# Substitutions in a minibinder against a Thermococcus MazF family protein

The target is a MazF family transcriptional regulator from Thermococcus.

Target sequence: MSRRCEAPRGLRQWEVVLLEFPFSDSPKKKLRPVLVLSNSDFNRISNSVVVCQITSNLSSGFKEYNVFIEPGDVCLYGDAFMRPSLVKPYMVFSVSKREVRFKVGVLSEEKADEVKEKLKKLFD

Starting binder sequence: ETLKELAKRVMDEEEIKYFVKNAKSKRERRRFIRFIKRLLGAGGGGDDEFLFFTDEEFELLFA

Computed backbone of the complex, before any changes:
Amino acid sequence: MSRRCEAPRGLRQWEVVLLEFPFSDSPKKKLRPVLVLSNSDFNRISNSVVVCQITSNLSSGFKEYNVFIEPGDVCLYGDAFMRPSLVKPYMVFSVSKREVRFKVGVLSEEKADEVKEKLKKLFD
Amino acid sequence: ETLKELAKRVMDEEEIKYFVKNAKSKRERRRFIRFIKRLLGAGGGGDDEFLFFTDEEFELLFA
């Protein structure tokens, strides 16, 4: 069962957000989901945030490094909806905060911890 | 249809199918309609084509 919570001001670590990327890959969809990885202190002082890709293609990437998330793993903001997806912590990039168009929700603590562990594993 | 085409601007057909299947109550259906409207507005621009559709017409997605 999905939970709903209030969206905080600014960008917080572990939020799922939708980006408007300059080169859209699909004419049917102009927004991409990503997970905010950078901490709140960095997000406050920088014009950019560090994120990683989220995909609904459940066969994508590398199972040992992916984190599977379901709608119940995200505390949804407002009227947002989400479907089962993979967080790909190894697909890391930096984007301007201007590209953030919509805040979907924030990962549960348990799933955020899973992402942390995959990131640690990646840099071992 | 035209309404389905409007929704396809912000999500693909598989997403629509998933959300239609999972919005079973009248409350969830109305929330999904609001989600679509919010995404259409968040895509920028001044074209508010969704203003020409009533909530009842959006509910046809669930028929």
């Amino acid at each position: 069962m999905s939970r709903r919570c209030e969206a905080p001001r600014g960008l917080r670590q572990w939020e799922v957000v939708l980006l408007e990327f300059p080169f859209s890959d699909s004419p049917k969809k102009k927004l991409r989901p990503v997970l905010v990885l950078s901490n709140s202190d960095f997000n406050r002082i920088s014009n950019s945030v560090v994120v990683c890709q989220i995909t609904s293609n459940l066969s994508s990437g590398f199972k040992e490094y992916n984190v599977f998330i379901e709608p119940g793993d995200v505390c949804l903001y407002g009227d947002a909806f989400m479907r089962p997806s993979l967080v790909k912590p190894y697909m890391v990039f930096s984007v301007s905060k201007r590209e953030v168009r919509f805040k979907v929700g924030v990962l549960s603590e348990e799933k955020a911890d899973e992402v942390k562990e995959k990131l640690k594993k990646l840099f071992d | 249809e035209t309404l389905k085409e409007l929704a396809k601007r912000v999500m693909d057909e598989e997403e629509i199918k998933y959300f239609v299947k999972n919005a079973k109550s009248k409350r969830e259906r109305r929330r999904f309609i609001r989600f679509i409207k919010r995404l259409l507005g968040a895509g920028g621009g001044g074209d508010d084509e969704f203003l020409f559709f009533t909530d009842e017409e959006f509910e046809l997605l669930f028929a």

All structures and binding outcomes here are computational predictions, and none comes from an experiment.

## Candidate 1: M11I/E15R/F35W

M11I/E15R/F35W is expected to weaken binding relative to the starting design, our first incumbent. Binder E15 originally rests against target R83, and binder F35, in helix 3, against target D79, A80, F81 and F102. The candidate cannot be placed reliably, so charge repulsion from arginine and crowding by tryptophan are only possible explanations.

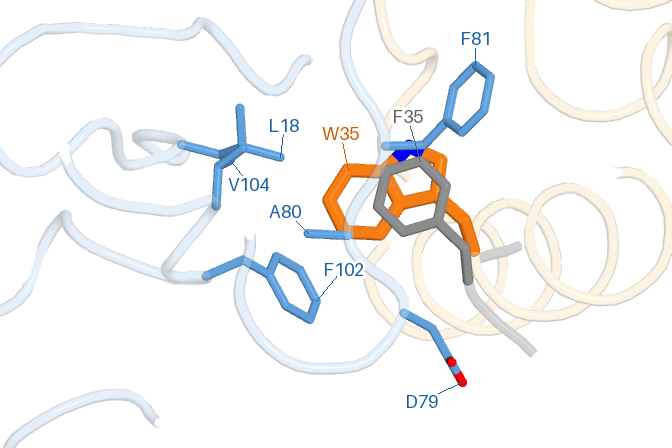
F35W is shown with the old side chain gray, the new one orange, and target residues, including F81 and F102, blue. The close-ups each come from a single predicted structure, whose polar contacts are dashed; the discussion ignores those that don't recur across predictions.

## Candidate 2: E15D/R34M/F35Y

The E15D/R34M/F35Y variant is predicted to bind about as strongly as the incumbent, which stays. Binder D15 gains a salt bridge to target R83, while R34M gives one up with target D79, so the effects may cancel. The new tyrosine keeps phenylalanine's packing partners.

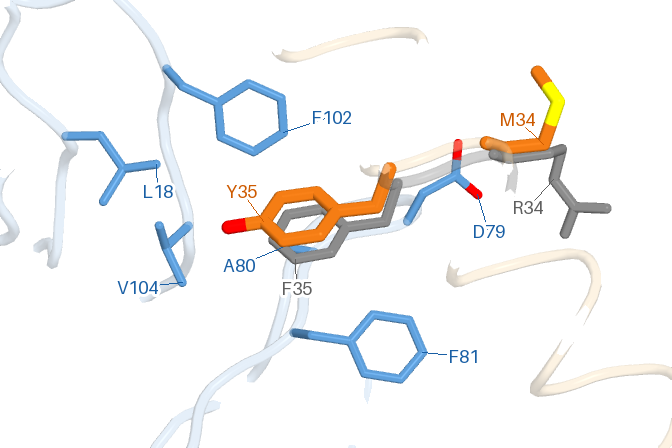
F35Y and R34M appear near target D79, A80, F81 and F102.

## Candidate 3: F32L

F32L seems to help predicted binding and is carried forward. Both side chains lie against target F81 from helix 3, so the contacts do not explain the gain. Perhaps the smaller leucine fits more comfortably beside that ring.

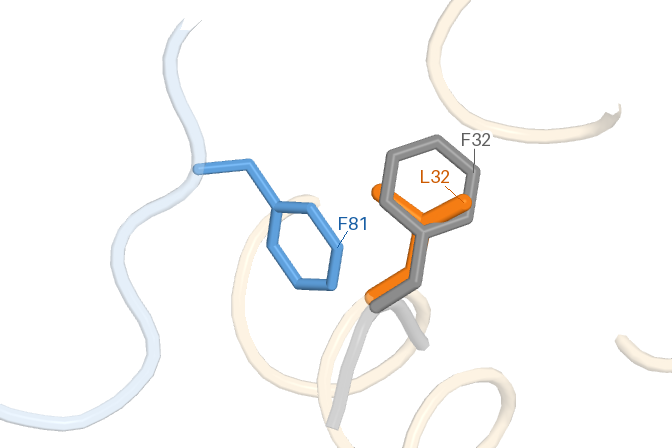
F32L is shown beside target F81.

## Candidate 4: F35M

What F35M does to computed binding is weaken it greatly. Binder F35 sits against target D79, A80, F81 and F102, whereas methionine yields no dependable complex. Because this substitution stands alone, it suggests that hydrophobicity is not enough here, and that a flat, rigid ring matters.

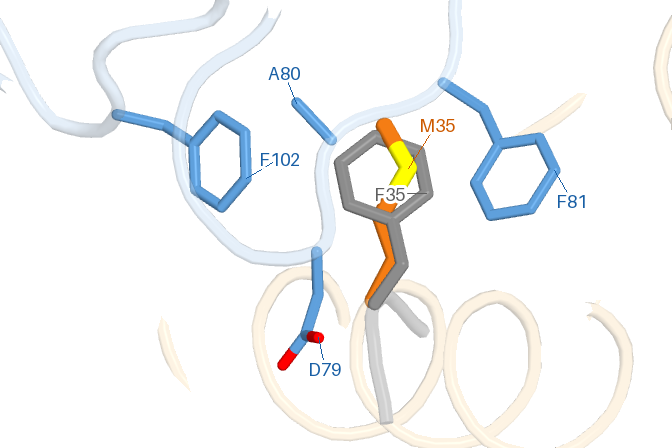
F35M appears among target D79, A80, F81 and F102.

## Candidate 5: F19W/A42Q/G43E

The F19W/A42Q/G43E variant is modelled to associate far less readily than the incumbent. Binder F19, in helix 2, lies along target F81, M82 and R83, while binder A42 and G43 graze target R101 and E20, respectively. The candidate's placement is uncertain. Tryptophan may be too bulky, or the new glutamate may repel target E20.

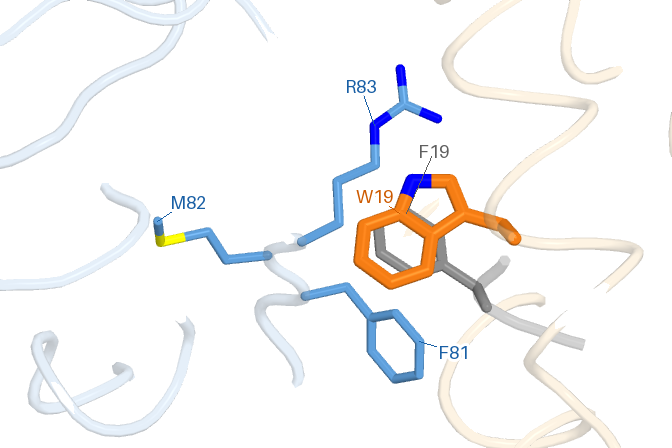
F19W is drawn with target F81, M82 and R83.

## Candidate 6: R9Q/R31Y/R34E

R9Q/R31Y/R34E is expected to weaken binding sharply. In the incumbent, R31 and R34 of helix 3 form salt bridges with target D79. Removing both positive charges and adding a negative one could explain why no convincing complex emerges, though R9Q may contribute.

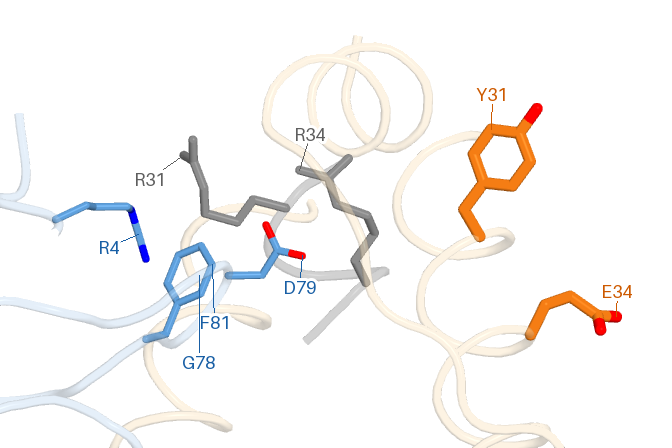
R31Y and R34E are overlaid on the incumbent's pose near target R4, D79 and F81.

## Candidate 7: D12F/F19D/F35N

The D12F/F19D/F35N variant is predicted to bind far less strongly than the incumbent. Binder F19 and F35 both contact target F81, and their small polar replacements probably cover it poorly. The candidate has no reliable placement, and the share due to the loop substitution D12F is unknown.

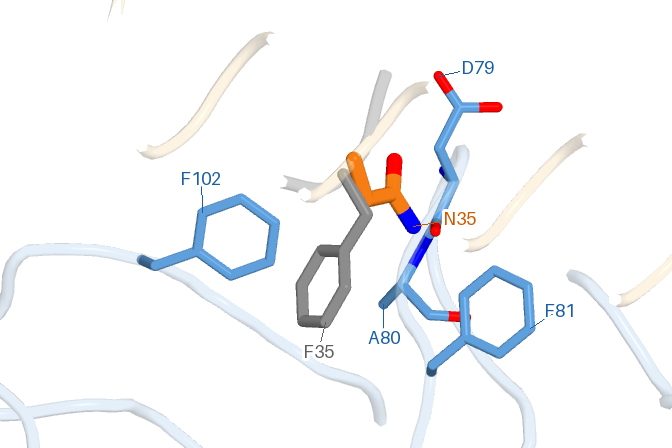
F35N is overlaid on the incumbent's pose beside target D79, A80, F81 and F102.

## Candidate 8: R9Y/E14Q

R9Y/E14Q seems to hurt predicted binding badly. Binder R9 only brushes target K30, as binder E14 does target R83, yet the candidate settles into no trustworthy position. Such light contacts do not explain the loss.

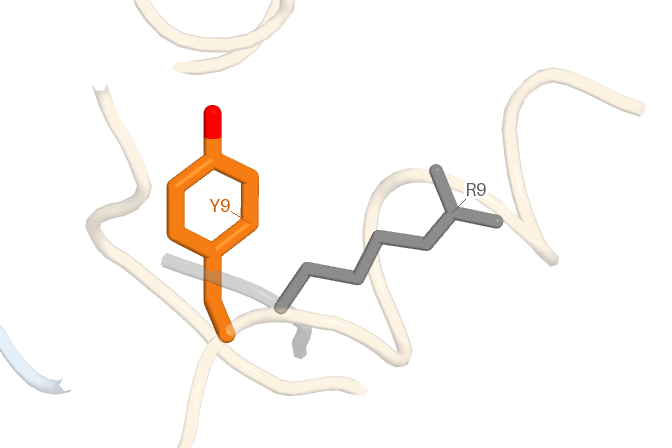
R9Y is shown with no target residue close enough to draw.

## Candidate 9: F19K/R31M/R38Q

F19K/R31M/R38Q greatly weakens computed binding. In the incumbent, F19 and R31 lean on target F81, R31 also pairs with target D79, and R38 meets target F102. The candidate's contacts cannot be trusted, but losing that salt bridge and putting lysine near target R83 are plausible costs.

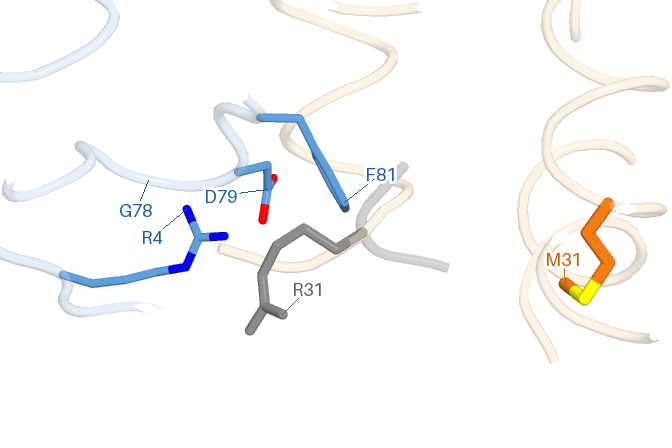
R31M is overlaid on the incumbent's pose near target R4, D79 and F81.

## Candidate 10: E14D/E15T/G43S

The E14D/E15T/G43S variant is modelled to associate more readily and becomes the incumbent. In helix 2, binder T15 keeps glutamate's packing against target R83 and adds a hydrogen bond, while D14 and the loop's S43 touch the target only lightly. Binder R9 also gains a backbone hydrogen bond with target K30. These bonds may explain the gain, but no single substitution can take the credit.

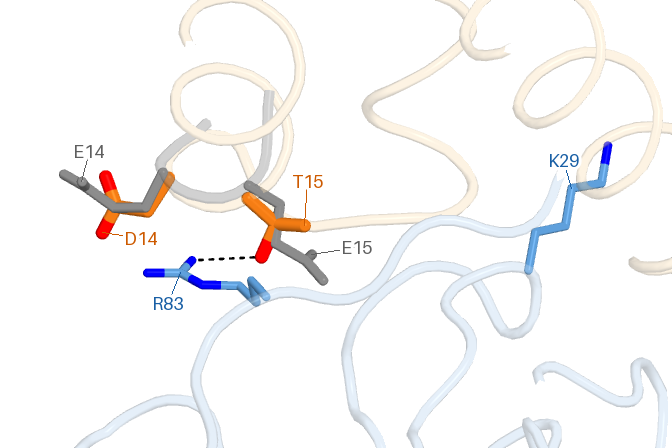
E15T and E14D appear with target K29 and R83.

## Candidate 11: R9Y/T15Q

R9Y/T15Q is expected to weaken binding severely. Binder Y9, in helix 1, merely skims target P27 through K30, losing the backbone hydrogen bond. Binder Q15 still touches target R83 but forms no hydrogen bond, and binder F19 loses its packing there. Both sites may contribute.

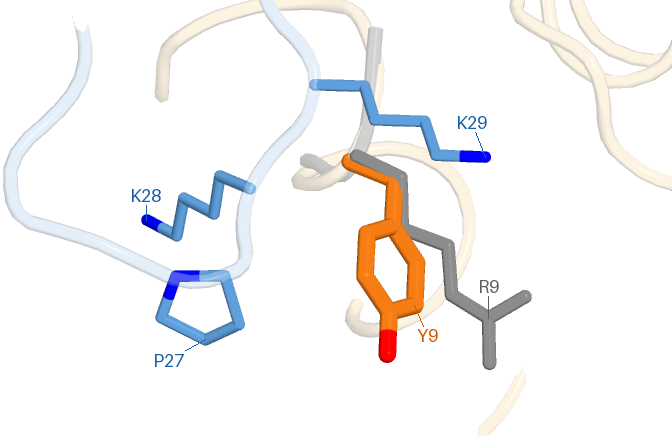
R9Y is drawn beside target P27, K28 and K29.

## Candidate 12: L32A/R38F

The L32A/R38F variant is predicted to bind far less strongly than the incumbent. Binder L32 contacts target F81, and binder R38 by now forms a salt bridge with target D79. No credible complex results, perhaps because alanine is too short and phenylalanine offers aspartate no polar partner.

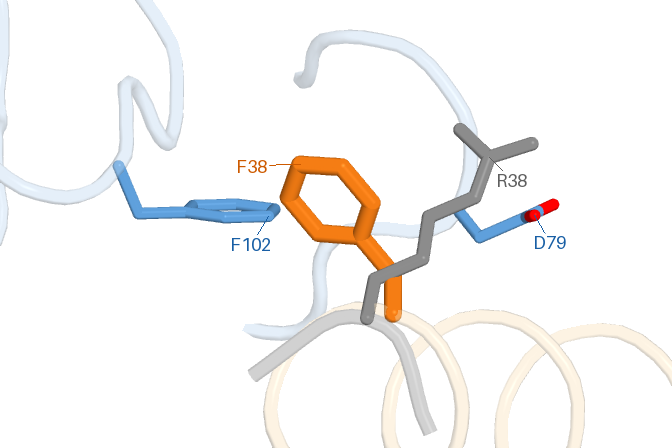
R38F is overlaid on the incumbent's pose near target D79 and F102.

## Candidate 13: L32F/F35Y/R38Q

L32F/F35Y/R38Q seems to hurt predicted binding. Binder positions 32 and 35 keep their partners, while R38Q trades the salt bridge with target D79 for a hydrogen bond. The backbone bond between binder R9 and target K30 disappears. That loss and the reversal of the helpful F32L are both suspects.

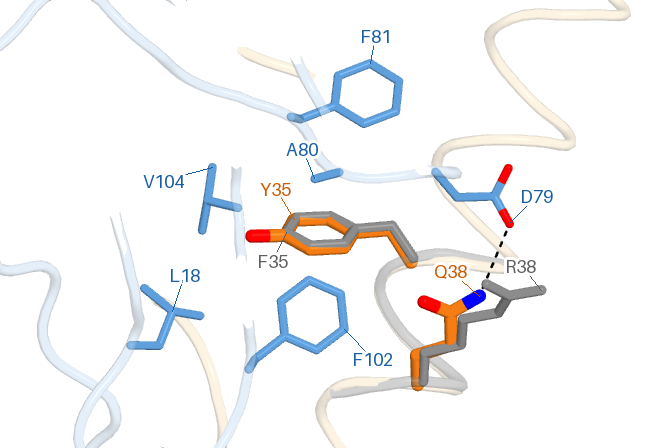
F35Y and R38Q appear near target D79, A80, F81 and F102.

## Candidate 14: F19Y/R38Q

What F19Y/R38Q does to computed binding is strengthen it, and both substitutions are kept. Binder Y19 preserves the ring's packing and adds a hydrogen bond to the backbone of target F81. Binder Q38 replaces the salt bridge to target D79 with a hydrogen bond and rests against target F102. Since R38Q also occurs in losing candidates, it is tempting to credit tyrosine, but neither is tested alone.

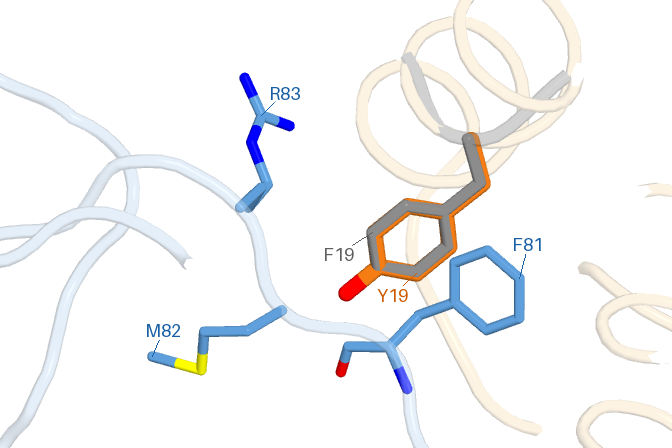
F19Y is shown with target F81, M82 and R83.

## Candidate 15: K4F/A7L/A42V

The K4F/A7L/A42V variant is modelled to associate more readily and becomes the incumbent. Binder positions 4 and 7, in helix 1, make no lasting target contact before or after, and V42 meets target R101 as alanine does. Binder R9 gains packing against target K28, while binder Y19 and L39 lose theirs against target R83 and L18, respectively. The contacts give no clear explanation; the larger hydrophobic residues might stabilize the binder's own fold.

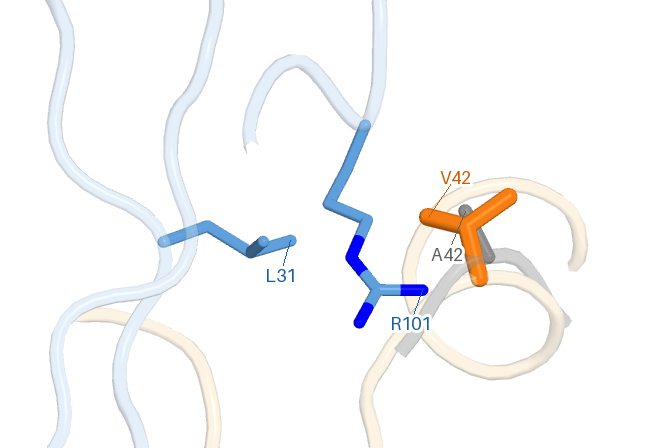
A42V is drawn beside target L31 and R101.

## Candidate 16: M11R/D12E

M11R/D12E is expected to weaken binding greatly. The binder's loop residue D12 now forms salt bridges with target K30 and R32, and binder M11 grazes that same lysine. The candidate cannot be positioned with confidence. Glutamate may be too long despite keeping the charge, or arginine may be repelled by this basic patch.

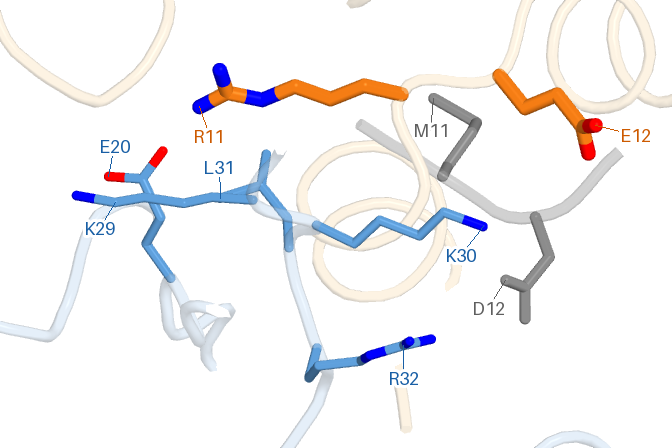
D12E and M11R are overlaid on the incumbent's pose near target K30, L31 and R32.

## Candidate 17: D12K

The D12K variant is predicted to bind far less strongly than the incumbent. The salt bridges to target K30 and R32 vanish, lysine finds no stable partner, and the binder shifts, also losing contacts with target E20, K28 and D79. This lone substitution suggests that the basic patch needs an acidic partner.

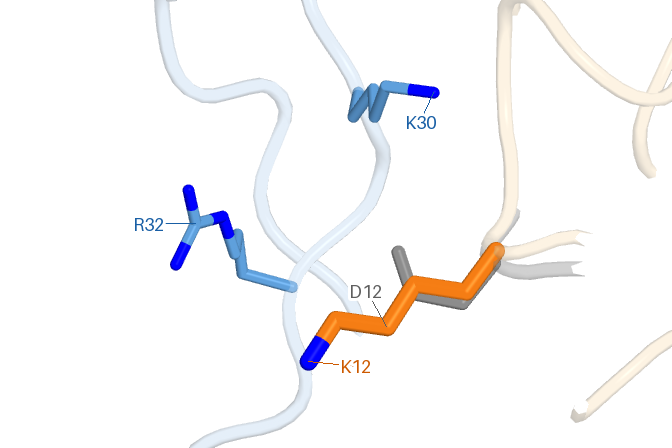
D12K is shown with target K30 and R32.

## What the target wants from a binder

The best design carries K4F/A7L/E14D/E15T/F19Y/F32L/R38Q/A42V/G43S and is predicted to bind far better than the start.

Its sequence is: ETLFELLKRVMDEDTIKYYVKNAKSKRERRRLIRFIKQLLGVSGGGDDEFLFFTDEEFELLFA

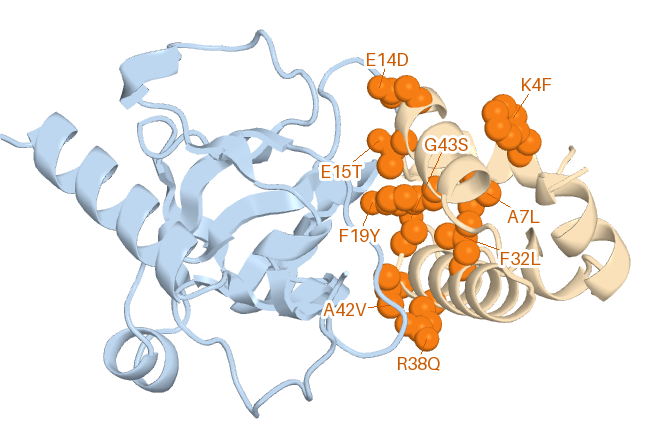
The final complex shows the target in pale blue and the binder in pale orange, with side chains that differ from the start as orange spheres.

The predictions favor a hydrophobic cluster around target F81 and F102, built from phenylalanine at binder position 35, leucines at 32 and 39, and a tyrosine at 19 that also hydrogen-bonds to the target's backbone.

Around it, they favor complementary polar groups. Binder R31, R34 and Q38 engage target D79, binder D14 and T15 engage target R83, and binder D12 pairs with target K30 and R32.

The clearest things to avoid are methionine at binder position 35 and lysine at 12, each tested alone. With less certainty, because the substitutions come in groups, the predictions also disfavor tyrosine at 9, charged residues or tryptophan at 19, alanine at 32, and the loss of arginine at 31.